The target is a peptidoglycan binding-like domain-containing protein from Streptomyces: MEINRTLRTRATALAVGVTLLSGAAVVGTAGPAAAASGCNATYTSAKSFIEWRGEARIPAWSDGTYLSLNCSMQEGSSGAGVRALQLTLNKCYGESLDVDGDFGPRTRDALKRAQARERISVDGGYGPQTRNALTWYYKPVTAMGSDECSRL

The starting design is a 63-residue minibinder: QALFKYSRSEFESPEEYMAFVDRLFDDLIINDPDGRVPLEEYLRYLKLQRQFEREAEEDRRWQ

In silico complex, binder last:
């Protein structure tokens, strides 16, 4: 695979793709049924435009072999997926949650407000329908880039 | 292995390539009928993201 150094030389450089993760994929539990699993990891979605690139953390599930965004969180949930949701609620929906990774009543109520704003079911629970409806916080990769809120 | 079907050389710039790969991966994981992707494919994508950012930063320093 040849994906690097082309920017500097305009030559097809041999790119070695995969060695090590430094991303957000964290393997937590073996889950056989993807639709019923609680979120235990995050997925990093990236977007690029002219002179801008940003990244969003999206709650995810992994069993060590597969990664899925079809996962759920609700009051009582904890972990990196909850932190990712809390950050988006603050940045894109004007909330003031502690980004503590604990899905408590304040996170539930903030999620209900976001669900109402996006005109979906207001149930205070996170799942694929809410995932698709939210505008997610894309943090710029450079300090001079703008914050962006965008659907996945 | 959708990520490896498309050579970097088919794109005019690294930015166009990464924008395409970003959309491809989001589409795969959101719209896959099985609702999941192999973790090793995602890890390769993460490595691509980090490599692209390193090279873009280096390029900015030399311009």
């Amino acid at each position: 695979m040849e994906i690097n150094r082309t920017l500097r030389t305009r030559a097809t450089a041999l790119a070695v793709g995969v060695t090590l993760l430094s991303g957000a994929a964290v393997v937590g539990t073996a889950g056989p049924a993807a639709a019923a699993s609680g979120c235990n990891a995050t997925y990093t979605s990236a977007k690029s435009f002219i002179e801008w690139r940003g990244e969003a953390r999206i709650p995810a599930w992994s069993d060590g072999t597969y990664l899925s965004l079809n996962c759920s969180m609700q009051e009582g949930s904890s972990g990196a997926g909850v932190r990712a949701l809390q950050l988006t609620l603050n940045k894109c929906y004007g909330e003031s949650l502690d980004v503590d990774g604990d899905f408590g009543p304040r996170t539930r109520d903030a999620l209900k407000r976001a669900q109402a704003r996006e005109r979906i079911s207001v149930d205070g629970g996170y799942g694929p329908q809410t995932r698709n409806a939210l505008t997610w916080y894309y943090k710029p990769v450079t300090a001079m880039g703008s914050d962006e809120c965008s659907r996945l | 292995q959708a990520l490896f079907k498309y050579s970097r050389s088919e794109f005019e710039s690294p930015e166009e390539y990464m924008a395409f790969v970003d959309r491809l991966f989001d589409d795969l994981i959101i719209n896959d009928p099985d609702g999941r992707v192999p973790l090793e494919e995602y890890l390769r994508y993460l490595k691509l993201q980090r490599q692209f950012e390193r090279e873009a930063e280096e390029d900015r320093r030399w311009q």

The site centers on a target strand carrying Y43 to S48 and a target loop spanning G64 to N70, with R53, E55, V141 and L152 nearby. The binder presents two helices and their connecting loop, and its V37 and L39 form backbone hydrogen bonds with target L67 and T65. All structures and binding effects are computed, not measured. Each design is compared with the reference, the best design up to that point, and edits are always in the binder.

D26P with Q49L is predicted to weaken binding. Binder D26 hydrogen-bonds to target Y43 and S45, whereas proline only grazes Y43 and may strain the first helix. Leucine at 49 makes fuller contact with target T44 and A46 than glutamine does, but evidently without a net benefit. The starting design remains the reference.

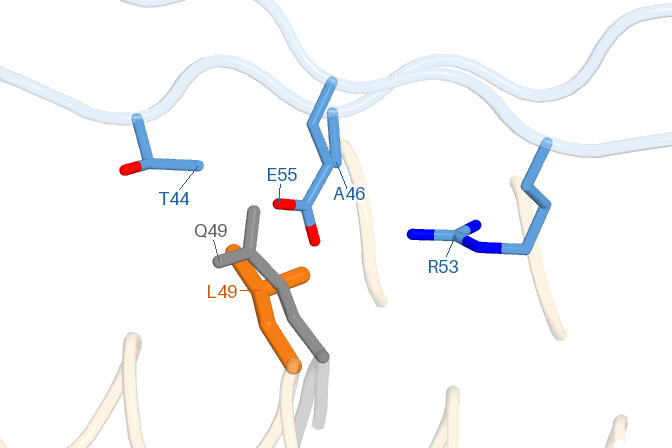
Q49L near target T44, A46, R53 and E55, with the old binder overlaid on the new pose; in close-ups the old side chain is gray, the new one orange and target residues blue. In every panel, a dashed line is a polar contact in that particular model; a bond that most other predictions lack is treated as absent in the text.

With R8Y and D59E in place, the binder is expected to bind about as well as the reference. Binder R8 only brushes target I3, and tyrosine finds no lasting partner. Position 59 stays clear of the target with either acid. Neither edit is kept.

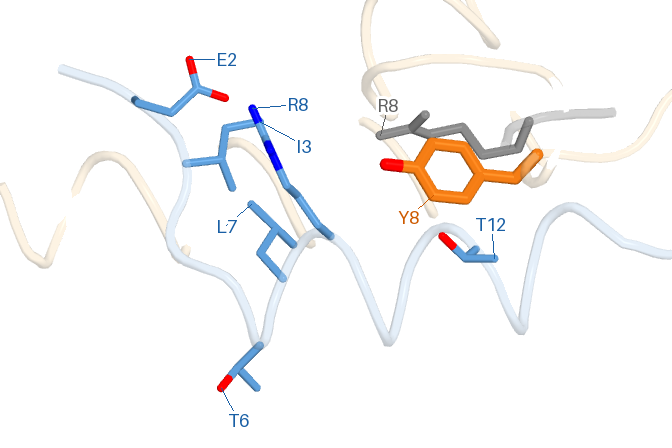
R8Y with target E2, I3, T6, L7, R8 and T12.

When R8A and F25M are introduced, predicted binding is essentially unchanged. Alanine gives up the marginal contact with target I3. Methionine rests against target Y43 as phenylalanine does, suggesting that position 25 does not need an aromatic ring. The reference stands.

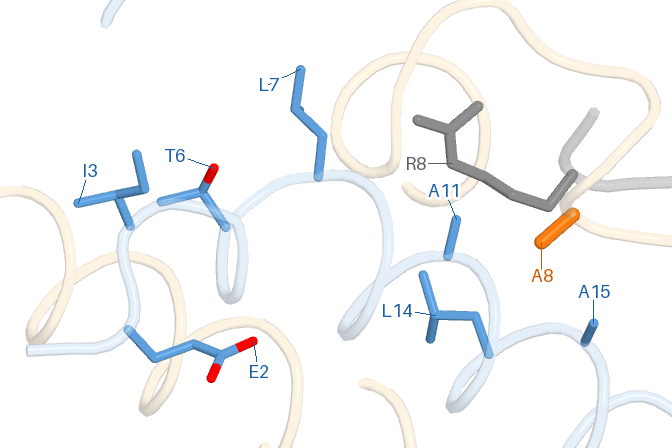
R8A with target E2, I3, T6, L7, A11, L14 and A15.

F25M with D26L is predicted to be favorable. Leucine trades the aspartate's hydrogen bonds to target Y43 and S45 for nonpolar contact with target L152. The binder repositions, with M25 now only skimming target Y43 and binder L39 reaching target L67. Because F25M shows no benefit alongside R8A, D26L is the likelier source of the gain, perhaps by sparing a charge the cost of burial, although it is not tested alone. This design becomes the reference.

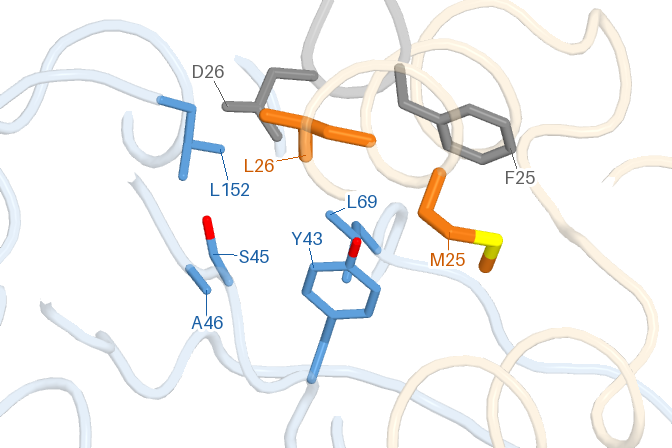
D26L and F25M with target Y43, S45, A46, L69 and L152.

Y45W with A56I weakens modelled binding. Binder Y45 lightly touches target Y43, T44 and A46, and the larger tryptophan makes only slight contact with the first two. Position 56 remains off the interface. The binder shifts and its Q49 loses a hydrogen bond to the backbone of target T44, a possible cause of the decline. Both edits are dropped.

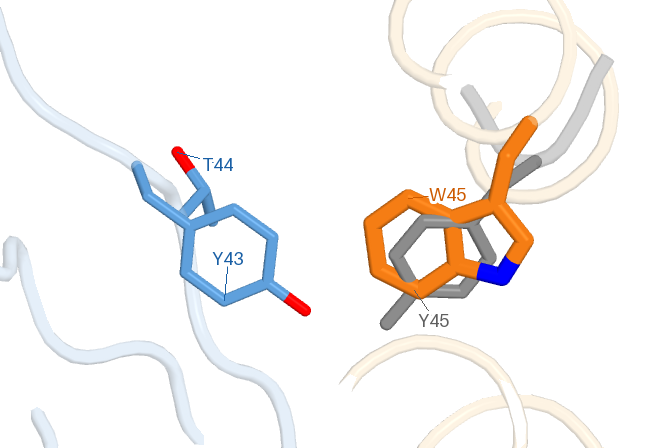
Y45W near target Y43 and T44, with the old binder overlaid on the new pose.

With E10L and M18W in place, the binder is expected to bind less well. Leucine loses the glutamate's faint contacts with target M1 and I3, and tryptophan, despite its size, merely grazes target S48 and R53. Binder R23 gains a hydrogen bond to the backbone of target L152, but binder R50 approaches the like charge of target R57, and the bond from binder Q49 to target T44 is again lost. The reference is retained.

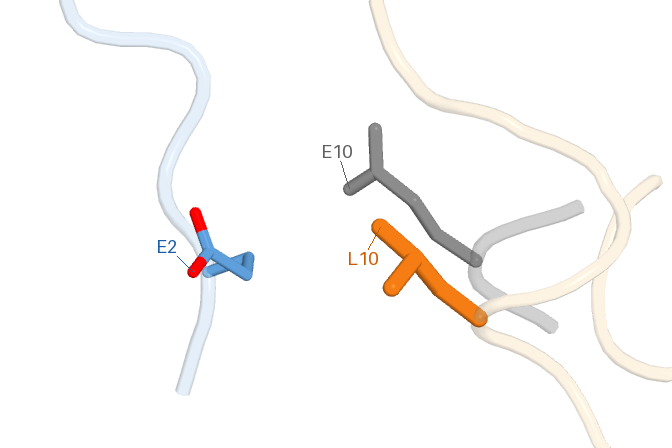
E10L near target E2, with the old binder overlaid on the new pose.

Introducing A2I and P33L leaves predicted binding about the same. Binder A2 has a marginal contact with target T6 that isoleucine does not keep, and neither residue at 33 engages the target consistently. The added nonpolar surface appears to have no partner, and the edits are not adopted.

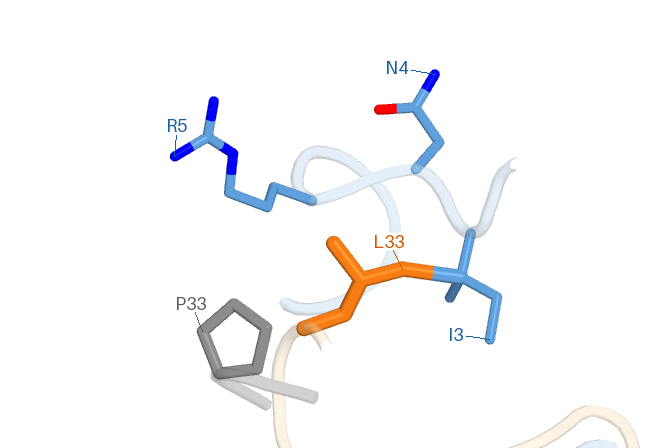
P33L near target I3, N4 and R5, with the old binder overlaid on the new pose.

M25F with L26V is predicted to be unfavorable. Phenylalanine restores fuller contact with target Y43 and valine still meets target L152, so the contacts alone do not explain the result. Valine is shorter than leucine and, being beta-branched, less suited to a helix, which may contribute. The reference keeps M25 and L26.

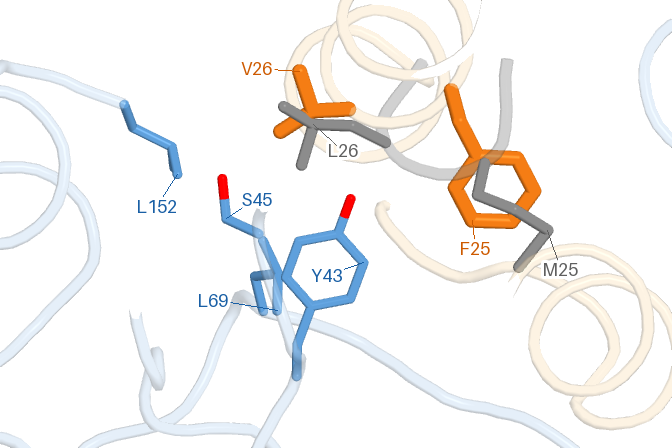
L26V and M25F with target Y43, S45, L69 and L152.

F52A with E53N leaves modelled binding roughly unchanged. Alanine still contacts target R53. Asparagine removes the like-charge pairing of binder E53 with target E55, hydrogen-bonds to target R53 and E55, and stays against target V141. These apparent gains may be offset by the loss of the phenyl ring, and the pair is not carried forward.

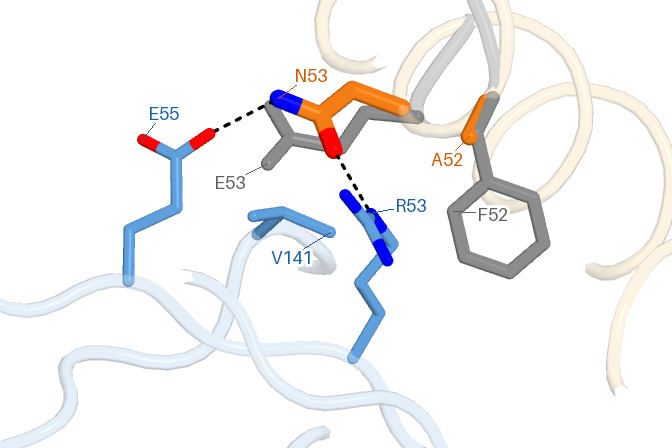
E53N and F52A near target R53, E55 and V141, with the old binder overlaid on the new pose.

With V37Y and P38I in place, the binder is expected to bind far worse. In the reference, binder V37 pairs its backbone with target L67, and P38 lies lightly against target T65 and Y66. The variant cannot be placed reliably on the target, so its contacts are unknown. A bulky ring at 37 or the loss of proline's rigidity could disturb the loop's backbone pairing. Both edits are discarded.

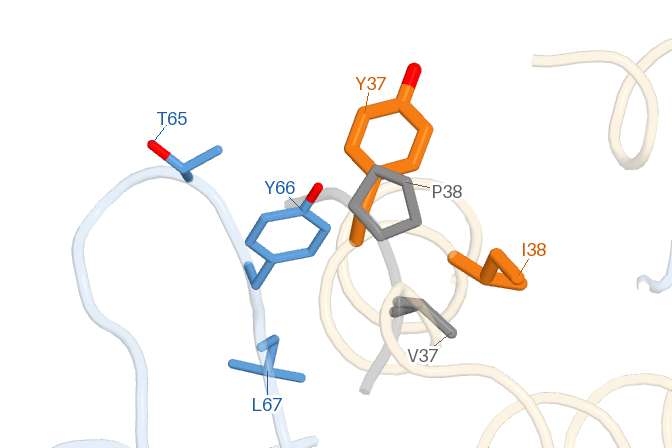
V37Y and P38I near target T65, Y66 and L67, with the variant overlaid on the reference pose.

When L26T and Y42L are introduced, predicted binding is greatly weakened. Threonine still meets target L152, but is smaller and more polar. Leucine at 42 keeps contact with target Y43 and L67 but cannot reproduce the tyrosine's hydrogen bond to the backbone of target T44. Binder Q49 also lets go of T44. Losing both bonds plausibly loosens the second helix, though the effects of the two edits cannot be separated. The reference is unchanged.

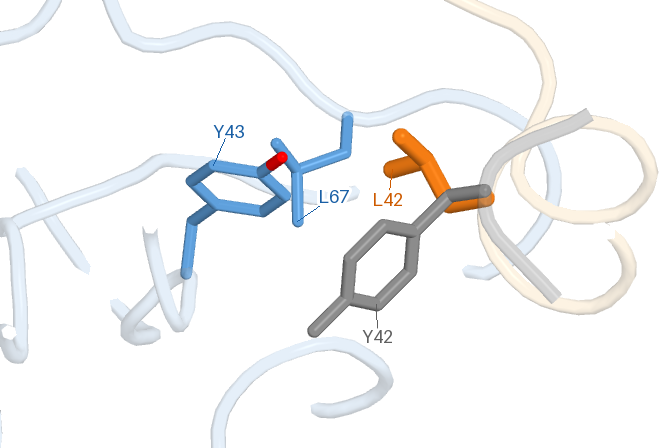
Y42L near target Y43 and L67, with the old binder overlaid on the new pose.

E53K with R60H is predicted to have no appreciable effect. Lysine turns the like-charge pairing with target E55 into a salt bridge but leaves target V141, while histidine loses a slight contact with target T142. Binder W62 newly reaches target R53, V141 and T142. The better charge match brings no net gain, possibly because an exposed salt bridge competes with water. Neither edit is kept.

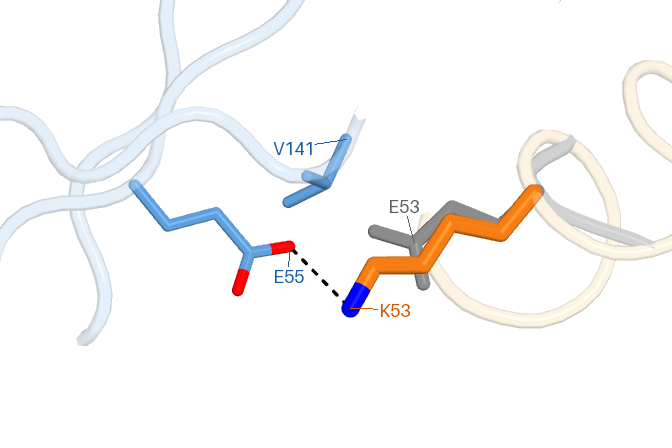
E53K near target E55 and V141, with the old binder overlaid on the new pose.

M18Y with P33R weakens modelled binding. Tyrosine, like methionine, only grazes target R53, and arginine at 33 finds no stable partner. Side-chain contact with target L67 passes from binder L39 to V37 as the binder moves. These small changes offer no clear explanation, and the reference stands.

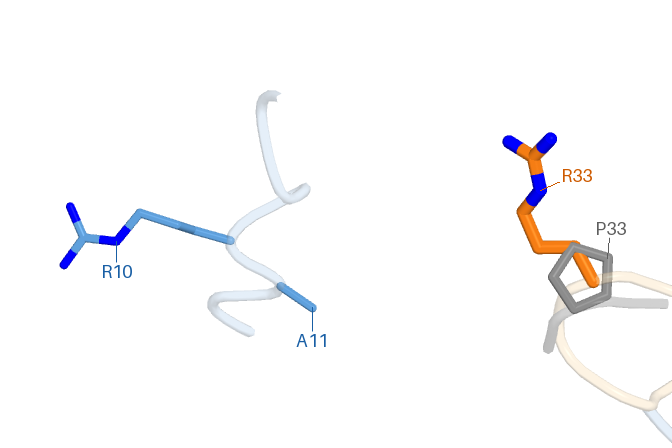
P33R with target R10 and A11.

With D22T and E53V in place, the binder is expected to bind less well. Binder D22 contacts target A46 and forms a salt bridge with target R53, whereas threonine offers only a neutral hydrogen bond to R53. Valine keeps contact with target V141 and removes the charge beside target E55. Binder L26 also leaves target L152, and Q49 loses its bond to target T44. Since other replacements at 53 are tolerated, the lost salt bridge is the likelier cause. The edits are dropped.

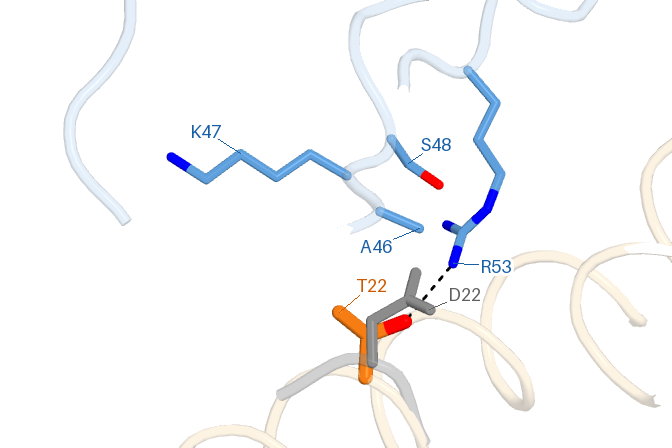
D22T with target A46, K47, S48 and R53.

When I30L and Q51D are introduced, predicted binding improves. Binder I30 lies against target L152, whereas leucine makes light contacts with target L69, R131 and N132. Position 51 stays off the interface, and binder L39 loses contact with target L67. The contacts do not account for the gain, although leucine may suit the helix better than isoleucine. Both edits enter the reference.

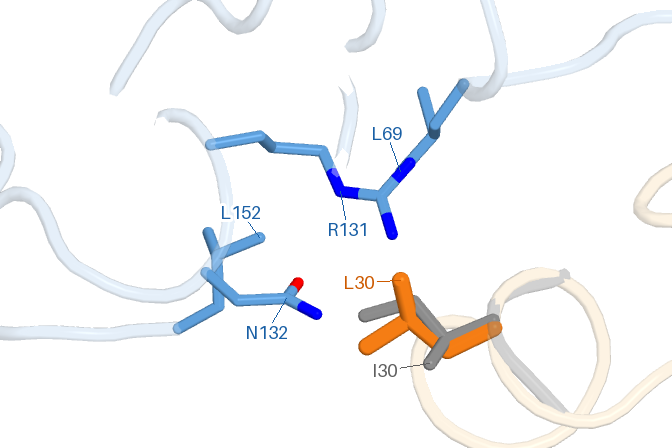
I30L with target L69, R131, N132 and L152.

E41D with Y45W is predicted to be unfavorable. Neither acid at 41 engages the target. Tryptophan now sits more fully against target Y43 and T44, yet binder Q49 loses its bond to the T44 backbone, as in the earlier Y45W design. The recurrence suggests that the larger ring interferes with that bond. Neither edit is retained.

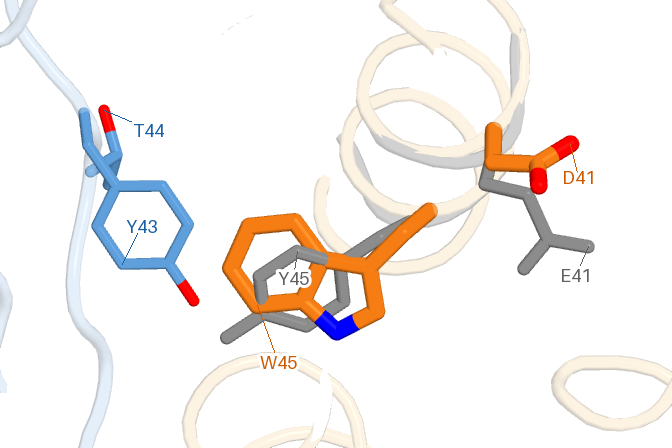
Y45W and E41D near target Y43 and T44, with the old binder overlaid on the new pose.

The best design carries F25M, D26L, I30L and Q51D, and is predicted to bind better than the start, with a confidently modelled interface: QALFKYSRSEFESPEEYMAFVDRLMLDLILNDPDGRVPLEEYLRYLKLQRDFEREAEEDRRWQ

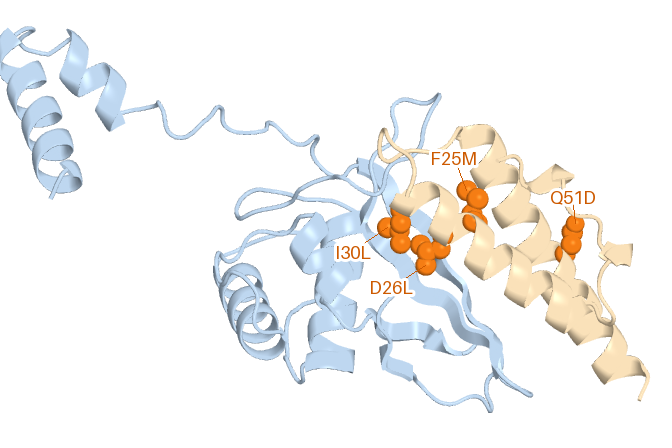
The final complex, with the target pale blue, the binder pale orange and side chains that differ from the start as orange spheres.

Against this target, the predictions favor a binder loop that keeps V37 and P38, with the backbones of 37 and 39 paired to target L67 and T65. On the first helix, they favor an acid at 22 opposite target R53 and nonpolar residues at 25, 26 and 29 over target Y43, L152 and L67 to L69. The best combination has methionine at 25 and leucine at 26 and 30, the last accompanied by aspartate at 51. On the second helix, they favor tyrosine at 42 and glutamine at 49, both hydrogen-bonded to the backbone of target T44, with R50 paired to target E55. Position 53 tolerates glutamate, asparagine or lysine.

Designs fare worse in the predictions when they carry proline, valine or threonine at 26, aromatic rings at 18 or tryptophan at 45, and far worse when they replace V37 and P38 or combine L26T with Y42L. Because all edits come in pairs, these single-position preferences remain inferences. The most consistent warning is the bond from binder Q49 to target T44: every design that loses it is predicted to bind worse.